# An antibody Fv against a Mycobacteroides abscessus helix-turn-helix protein

The starting design was an Fv resting on the N-terminal part of a helix-turn-helix domain protein from Mycobacteroides abscessus. All structures and binding effects here were computed, not measured in a laboratory.

Target (possibly one domain of the protein): MSAEQLNELVAAYESGISSNQLVIGYGIAKGTVLKLLRANNVTMRGQGLNAATAKQAAALYRNGKSLAAAGAMFDVDPTTVRSALIKHLKRHGIQGVSCST

Starting Fv: VH: QVQLPESGPRLVKPSETLSLTCSVSGESISTRFRLWTWIRQHPGKGLEWIGNIVRTGAAAYSPSLKTRLTISIDTSKNQFYLRLNSATAADTAVYYCARRELPPYGQISENSDVDVWGQGTTVTVSS VL: DIVMTQSPLSLPVTPGEPASISCRSSQSLLESNGYSDLDWYLQKPGQSPQLLIYLASIRSSGVPDRFSGSGSGTYFTLKISRVEAEDVGVYYCMQFLYFPPTFGQGTKVEIK

Modelled complex:
């Protein structure tokens, strides 16, 4: 794979194109796509939100951003944001946030 | 308006090479995140994906055809090509070129032109 | 390869009545984002295929709202709420999630 082709692959993924569609588009095996993306320090979107980014997404949502807008910030869809926010709020509420209001 | 007319010989002799050109107008073939695609339809049968190519020349091929198949692109002519070696009667079909947009993961676009298709060209492989 | 199986293969219809076509995939097309990458095409007589529905349920630009898609995973349905004479042709489902892309066999819709 040429340097130009690799740069295009990385740019395609970072623009939102799925790894499965990159297999179809570029004619290379999925394992190779994932290896090339990891070797270029690309963060894989299928991992969802971690605790820190879920806290940031919750703050965006509280400040009036849509689930879609918050998701775009972290390269996840609205459903992933909703699920992560529900988990974040449950953990926060379970751990006794009663005095922090 | 994007248009994708197919051209090439309509009759191919067995064992010879089937060669087609797709001429793209209304859009640059160098546009990012487009799959420049070949699809065929056998007489009285359904659709079969042949392969596709991106602006950089990376190509994907149907596993059933890959040993005989080459897809190439010429960005200076705004064209992409199909070559299928060792043609047989089984390669008789209507051949379409198409442009497929690769949409962003997890996004839905109301105005997305996911596909644009050519009008198709009939190729007959016969002695 | 993922096999896409359509039913019925032939569907005679009366204008003004509803119609339904099913498509079953041999493997799940459900992605982690909750969408299923399943397309529906119509090929009218003498024409190239045209995209009707993508991502199982989203109408392509310019497609009338009498067309709707539903389903997830391995089972999908295309519905026409009120068939019109211009809706005749062959309907194909197609998956573009797993290599290689594959089409269903087609469902021929024609007026009785």
């Amino acid at each position: 794979m040429s340097a130009e082709q690799l740069n295009e692959l990385v740019a395609a993924y970072e623009s939102g194109i799925s790894s499965n569609q990159l297999v179809i588009g570029y004619g290379i095996a999925k394992g190779t796509v994932l290896k090339l993306l990891r070797a270029n320090n690309v963060t894989m979107r299928g991992q969802g939100l971690n605790a820190a980014t879920a806290k940031q997404a919750a703050a965006l949502y509280r400040n009036g951003k849509s689930l879609a807008a918050a998701g775009a910030m972290f390269d996840v869809d609205p459903t992933t944001v909703r699920s992560a926010l529900i988990k974040h709020l449950k953990r926060h509420g379970i751990q006794g946030v009663s005095c922090s209001t | 308006q994007v248009q994708l007319p197919e051209s090439g010989p309509r009759l191919v002799k067995p064992s010879e090479t089937l060669s087609l050109t797709c001429s793209v107008s209304g859009e640059s073939i160098s546009t990012r995140f487009r799959l420049w695609t070949w699809i065929r339809q056998h007489p009285g049968k359904g659709l079969e994906w042949i392969g596709n190519i991106v602006r950089t020349g990376a190509a994907a091929y149907s596993p059933s055809l890959k040993t005989r198949l080459t897809i190439s692109i010429d960005t200076s002519k705004n064209q992409f090509y199909l070559r299928l070696n060792s043609a047989t009667a089984a390669d008789t079909a209507v051949y379409y070129c198409a442009r497929r947009e690769l949409p962003p993961y997890g996004q839905i676009s109301e105005n997305s032109d996911v596909d644009v298709w050519g009008q198709g060209t009939t190729v007959t492989v016969s002695s | 390869d993922i096999v896409m199986t359509q039913s019925p293969l032939s569907l005679p219809v009366t204008p003004g009545e509803p119609a339904s076509i099913s498509c079953r995939s041999s493997q799940s097309l459900l992605e982690s984002n909750g969408y299923s990458d399943l397309d529906w095409y119509l090929q009218k007589p003498g024409q190239s295929p045209q995209l009707l529905i993508y991502l199982a349920s989203i109408r392509s630009s310019g497609v009338p709202d009498r067309f709707s898609g539903s389903g997830s995973g391995t089972y999908f349905t295309l519905k026409i709420s009120r068939v019109e004479a211009e809706d005749v042709g062959v309907y194909y489902c197609m998956q573009f999630l797993y290599f290689p892309p594959t089409f269903g066999q087609g469902t021929k819709v024609e007026i009785k």

Numbering is sequential along each chain, and binder residues are marked heavy or light. Heavy R32 and R55 formed salt bridges with target E8, while heavy F33 lay across target A11, A12, S15 and I17. CDR-H2 met target Y26, CDR-H3 followed the stretch from G16 to Q21, and CDR-L3 gathered around I24. Each variant was built on the baseline, meaning the best design up to that point.

## Around target Q5 and the G16–Q21 stretch

Heavy G57F left predicted affinity about where it was. The glycine in CDR-H2 only grazed target Q5, and the phenylalanine did no more, so the ring apparently found nothing to grip. The baseline kept its glycine.

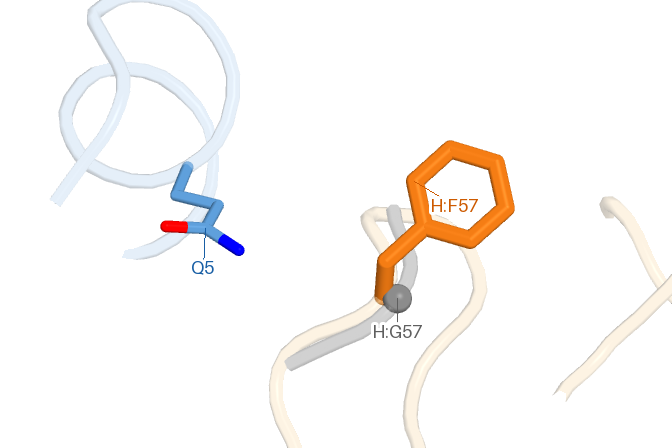
Heavy G57F near target Q5, with the old side chain gray, the new one orange and target residues blue. These views use one predicted model apiece and draw its polar contacts as dashes; the discussion ignores those that don't recur across predictions.

Relative to the baseline, heavy P104Q with light E31Q was predicted to bind better. In CDR-H3, the proline had packed against target G16, whereas the glutamine lay against I17. Light E31 in CDR-L1 had brushed target S18 and N20, its replacement made no lasting contact, and light L97 came off N20. The shift toward the hydrophobic I17 may have helped, but neither mutation was tested alone. Both were carried forward.

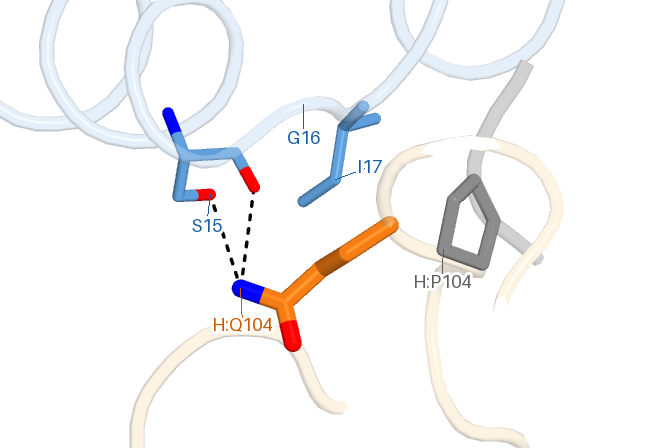
Heavy P104Q beside target S15, G16 and I17.

Modelling heavy R32S with light F96P suggested far poorer binding, and no reliable pose emerged. The CDR-H1 arginine had paired with target E8, while the CDR-L3 phenylalanine had packed on I24 and made a backbone hydrogen bond to Q21. Serine cannot form a salt bridge, and proline removes the aromatic ring while constraining the backbone. Either could have been responsible, and both were dropped.

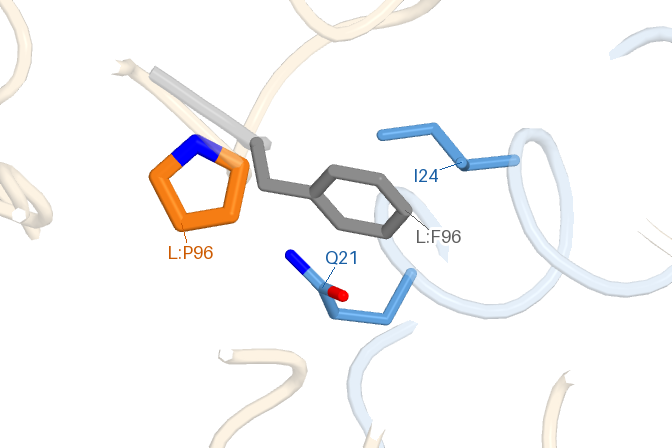
Light F96P laid onto the baseline pose, with target Q21 and I24.

Heavy P103I raised predicted affinity and became the baseline. The proline had packed against target Q21, and the isoleucine made a backbone hydrogen bond to it. Replacing proline frees a backbone NH and relaxes the loop, so the benefit may have come from the main chain more than the side chain. Nearby, heavy Y105 traded packing on target G16 and R45 for S18, and light L97 returned to N20.

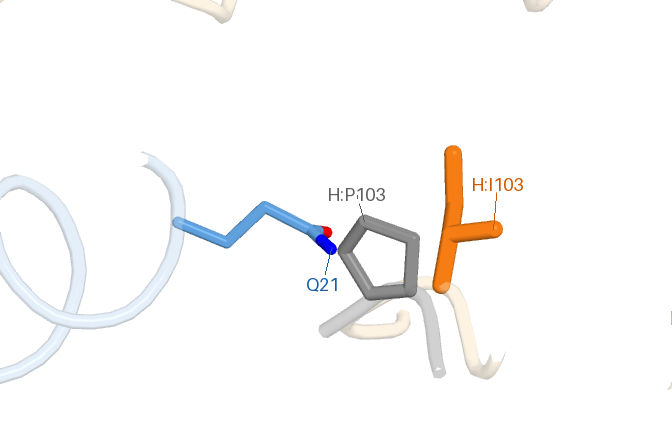
Heavy P103I beside target Q21, with the old binder laid onto the new pose.

## The acidic helix face and the CDR-H3 tip

Against that baseline, heavy T56D was predicted to bind far worse and was discarded. The CDR-H2 threonine had nestled against target E4, Q5 and E8, but the aspartate variant could not be placed with confidence. A carboxylate next to those glutamates would plausibly be repelled, where a small neutral side chain could sit comfortably.

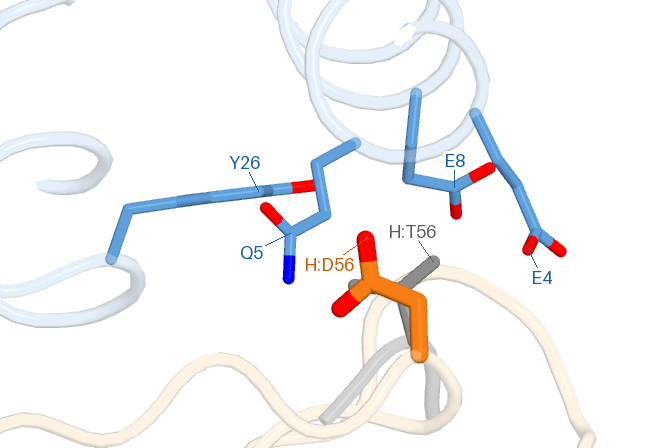
Heavy T56D laid onto the baseline pose, with target E4, Q5, E8 and Y26.

The calculations for heavy R55Y plus heavy Y105N pointed to much weaker binding, with no dependable pose. Heavy R55 had supplied a salt bridge to target E8, which tyrosine cannot replace. Heavy Y105 had packed on target S18 and hydrogen-bonded to G16, backbone to backbone. With both sites changed, their contributions could not be separated, and neither mutation was kept.

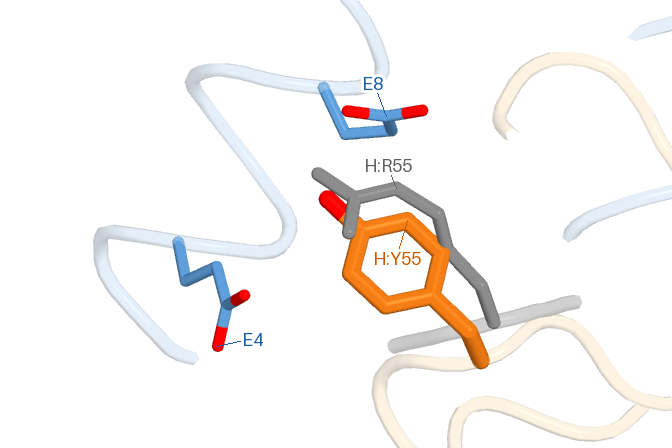
Heavy R55Y laid onto the baseline pose, facing target E4 and E8.

Heavy Q104M with light Y98L lowered predicted affinity. In the baseline, the glutamine hydrogen-bonded to target S15 and packed on I17, whereas methionine only skimmed S15, G16 and I17. Light Y98 in CDR-L3 had brushed target N20 and I24, and leucine brushed I24 alone. Heavy A58 gained contact with target Q5. Losing the polar amide was a plausible cause, though the pairing left that unproven. The baseline stayed.

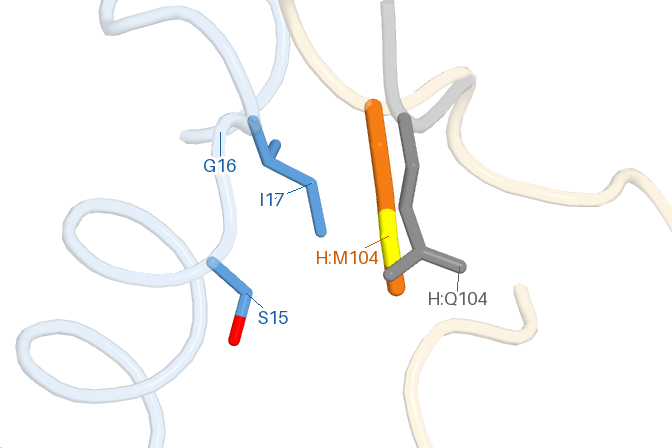
Heavy Q104M by target S15, G16 and I17, with the old binder laid onto the new pose.

## Near target I17, I24 and G27

Compared with the baseline, heavy L102D was expected to bind far less well. This CDR-H3 leucine had rested on target I17 and Q21, and with aspartate the modelled complex became uncertain. Pressing a charge against an isoleucine probably sacrificed hydrophobic packing and added a desolvation cost. Leucine was retained.

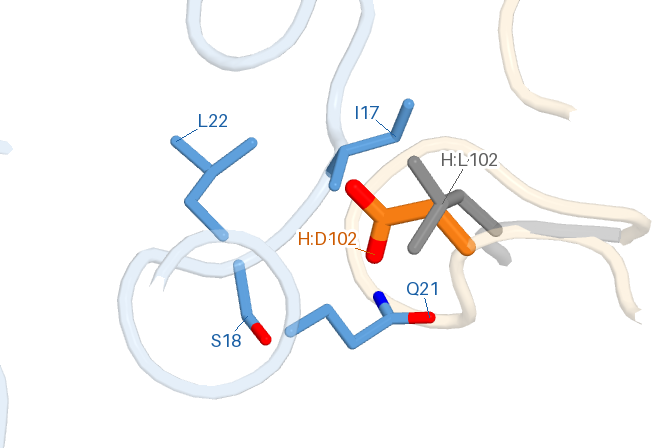
Heavy L102D laid onto the baseline pose, with target I17, S18, Q21 and L22.

Evaluating light P101F suggested a large loss of binding, and it was set aside. The CDR-L3 proline had packed on target I24, while the phenylalanine gave no convincing pose. Being hydrophobic was apparently not enough: the larger ring may have crowded the site, or the loop may have needed proline to hold its shape.

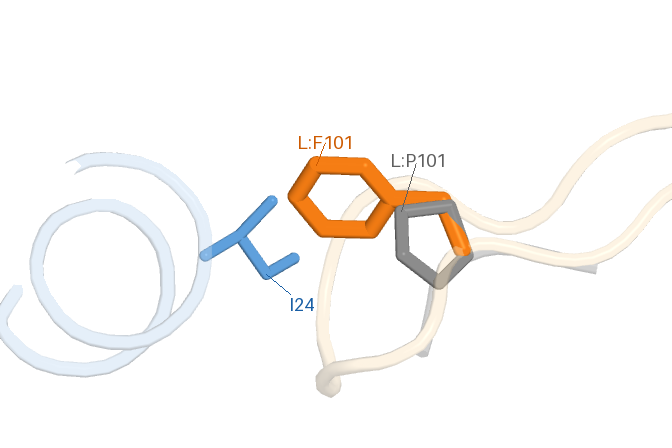
Light P101F laid onto the baseline pose beside target I24.

Heavy A59T reduced predicted affinity and was not kept. Alanine and threonine at this CDR-H2 position both sat at the fringe of target Y26 and G27, and heavy A58 picked up packing on Q5. These contacts did not explain the decline.

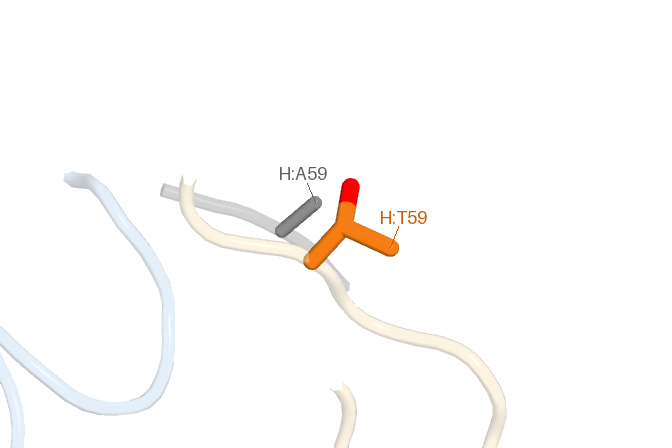
Heavy A59T, with no target residue close enough to be drawn.

Relative to the baseline, light F96L was predicted to bind far worse. The phenylalanine had lain against target I24, and the leucine variant had no trustworthy pose. This time the position changed alone, and even a hydrophobic substitute fell short. As with the earlier proline, the broad aromatic ring was gone, suggesting that it was needed to cover I24 or brace the loop. Phenylalanine stayed.

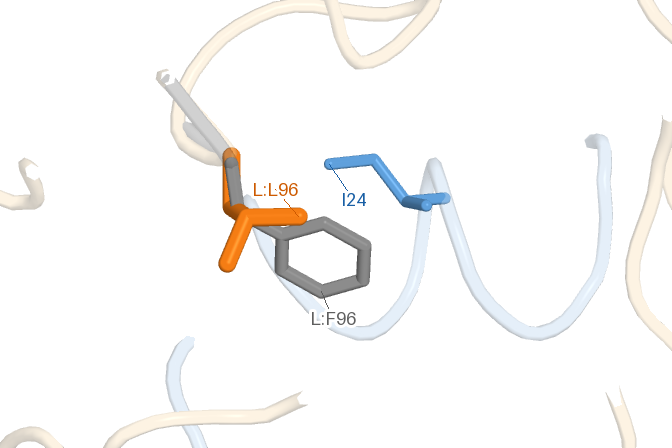
Light F96L laid onto the baseline pose beside target I24.

## The heavy-chain loops along target E4–Y26

Modelling heavy R55Y with heavy Y105H indicated much poorer binding, again without a settled pose. Histidine preserved an aromatic ring where heavy Y105 had met target G16 and S18, but the arginine that paired with E8 was still missing. That shared loss made heavy R55Y a suspect in both pairings, although heavy Y105 had also changed each time. Both mutations were dropped.

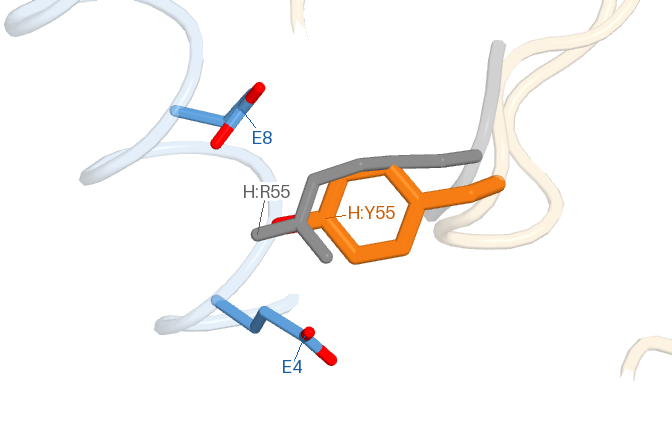
Heavy R55Y from this pairing, laid onto the baseline pose near target E4 and E8.

Heavy L102N with heavy Y105H sharply lowered predicted affinity and left the pose unresolved. The leucine had covered target I17 and Q21, and the tyrosine had met G16 and S18. Asparagine is neutral, so the result fitted a need for nonpolar bulk at heavy 102, beyond simply avoiding aspartate's charge. The histidine could also have been responsible, however. The baseline was unchanged.

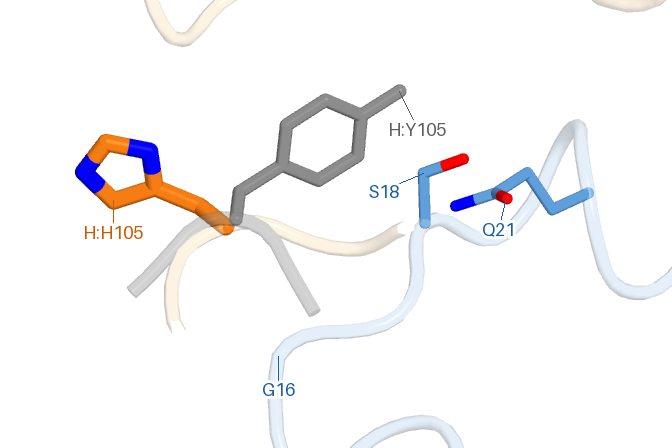
Heavy Y105H laid onto the baseline pose, with target G16, S18 and Q21.

Next to the baseline, heavy L35H with heavy T56Y was expected to bind far more weakly, and no credible pose was found. The CDR-H1 leucine had packed on target G25, and the threonine on E4, Q5 and E8. Histidine brought polarity to a close nonpolar contact, while tyrosine may have been too bulky against the helix. Neither effect was isolated, and neither mutation was kept.

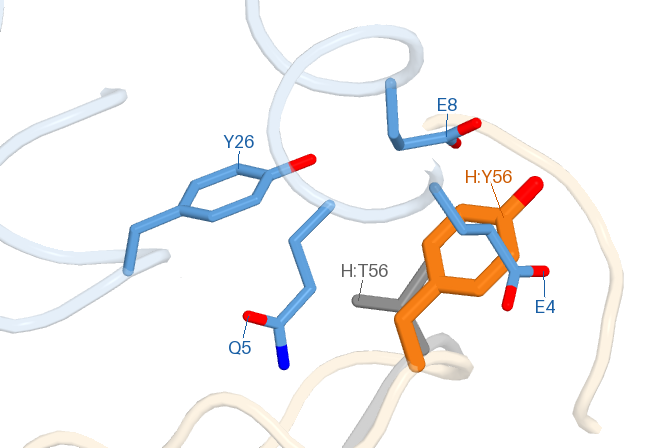
Heavy T56Y laid onto the baseline pose, with target E4, Q5, E8 and Y26.

## Around target V23–Y26

The calculations for heavy V54L suggested better binding, and it joined the baseline. Both valine and leucine packed on target Y26 from CDR-H2, but the longer side chain may have fitted the ring more snugly. Heavy Q104 gained a hydrogen bond to the backbone of target S15, and heavy A58 gained packing on Q5. That last contact had also appeared in variants predicted to bind worse, so it was a poor explanation by itself.

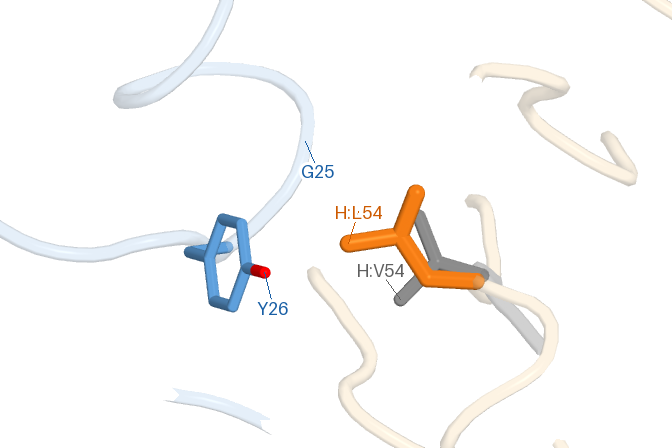
Heavy V54L beside target G25 and Y26.

Light Y98H kept predicted affinity roughly unchanged. The tyrosine in this baseline packed on target M73, whereas histidine only grazed I24. Meanwhile, light S32 gained a hydrogen bond to the backbone of target D75. The changes may have offset each other, or both may have been minor. Tyrosine was retained.

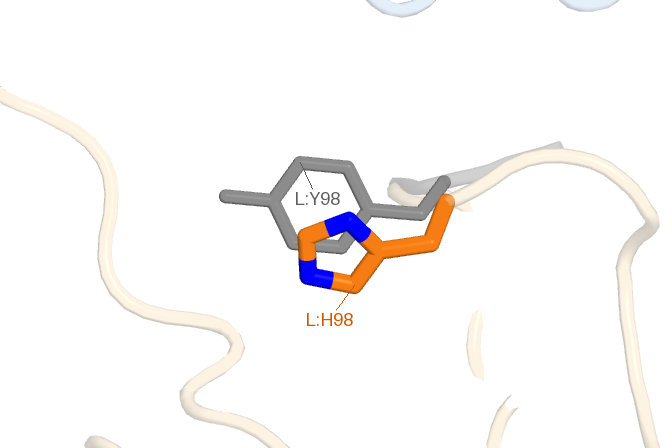
Light Y98H with the old binder laid onto the new pose and no target residue close enough to be drawn.

Relative to the baseline, light F99L was predicted to bind about equally well and was not adopted. The CDR-L3 phenylalanine had covered target V23 and I24, and leucine held on to I24 alone. Heavy L35 lost its packing on target G25, heavy N52 its hydrogen bond to the G25 backbone, and light Y98 its contact with M73. Why these losses cost so little was unclear, but this position seemed more forgiving than light 96.

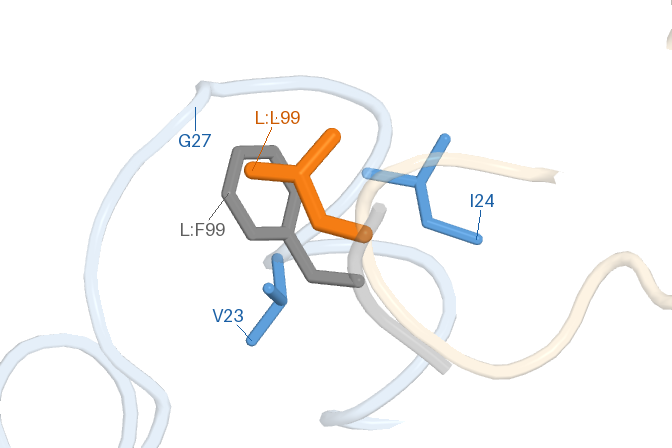
Light F99L beside target V23, I24 and G27.

Modelling heavy L35V pointed to far poorer binding, so leucine stayed. It had reached target G25, whereas valine made no consistent target contact. Heavy F33 also came off target A11, and light Y98 off M73. Glycine offers no side chain to meet the binder halfway, so valine was probably too short. Together with the histidine pairing, this suggested a need for nonpolar reach.

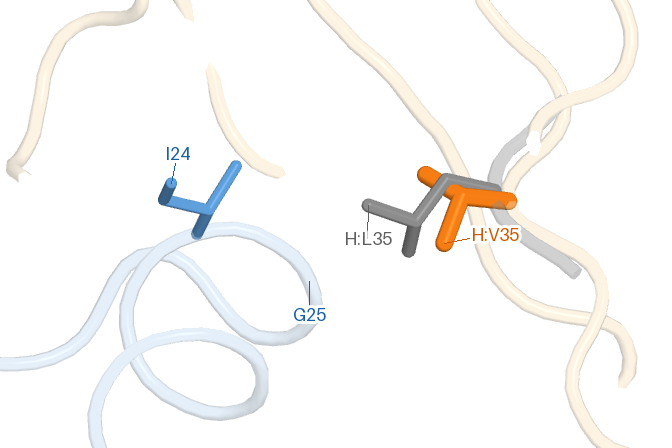
Heavy L35V beside target I24 and G25.

## What this target wants from a binder

The best design carried heavy V54L, P103I and P104Q, plus light E31Q. It was predicted to bind far better than the starting Fv, with a confidently modelled interface.

Final Fv: VH: QVQLPESGPRLVKPSETLSLTCSVSGESISTRFRLWTWIRQHPGKGLEWIGNILRTGAAAYSPSLKTRLTISIDTSKNQFYLRLNSATAADTAVYYCARRELIQYGQISENSDVDVWGQGTTVTVSS VL: DIVMTQSPLSLPVTPGEPASISCRSSQSLLQSNGYSDLDWYLQKPGQSPQLLIYLASIRSSGVPDRFSGSGSGTYFTLKISRVEAEDVGVYYCMQFLYFPPTFGQGTKVEIK

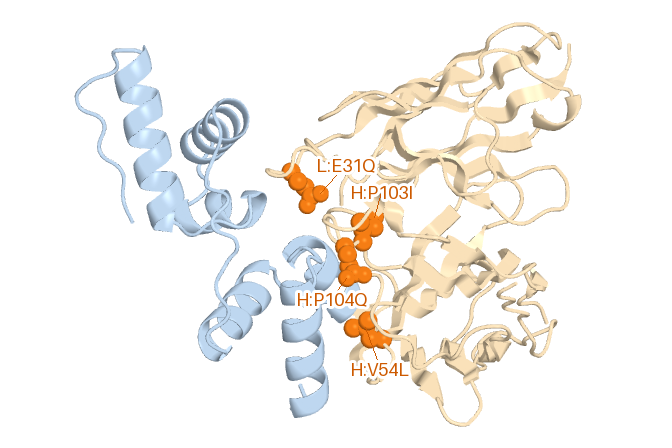
The final complex, with the target pale blue, the binder pale orange and side chains that differ from the start as orange spheres.

On the acidic helix, the predictions favored keeping heavy R32 and R55 opposite target E8, although neither was changed alone, and a small neutral threonine at heavy 56. Across the hydrophobic surface, they favored leucines at heavy 102 on target I17, heavy 35 on G25 and heavy 54 on Y26. Target I24 was best served by the aromatic light F96 and compact light P101, while light 99 accepted phenylalanine or leucine. Heavy F33 and N52 also contacted the target but were never varied.

In CDR-H3, the predictions favored isoleucine over proline at heavy 103, with a backbone hydrogen bond to target Q21. The support for heavy Q104 beside S15 and Y105 on S18 came only from paired mutations. The changes to avoid were negative charge at heavy 56 or 102, shortening heavy 35, enlarging heavy 59 to threonine, losing the ring at light 96 and adding bulk at light 101.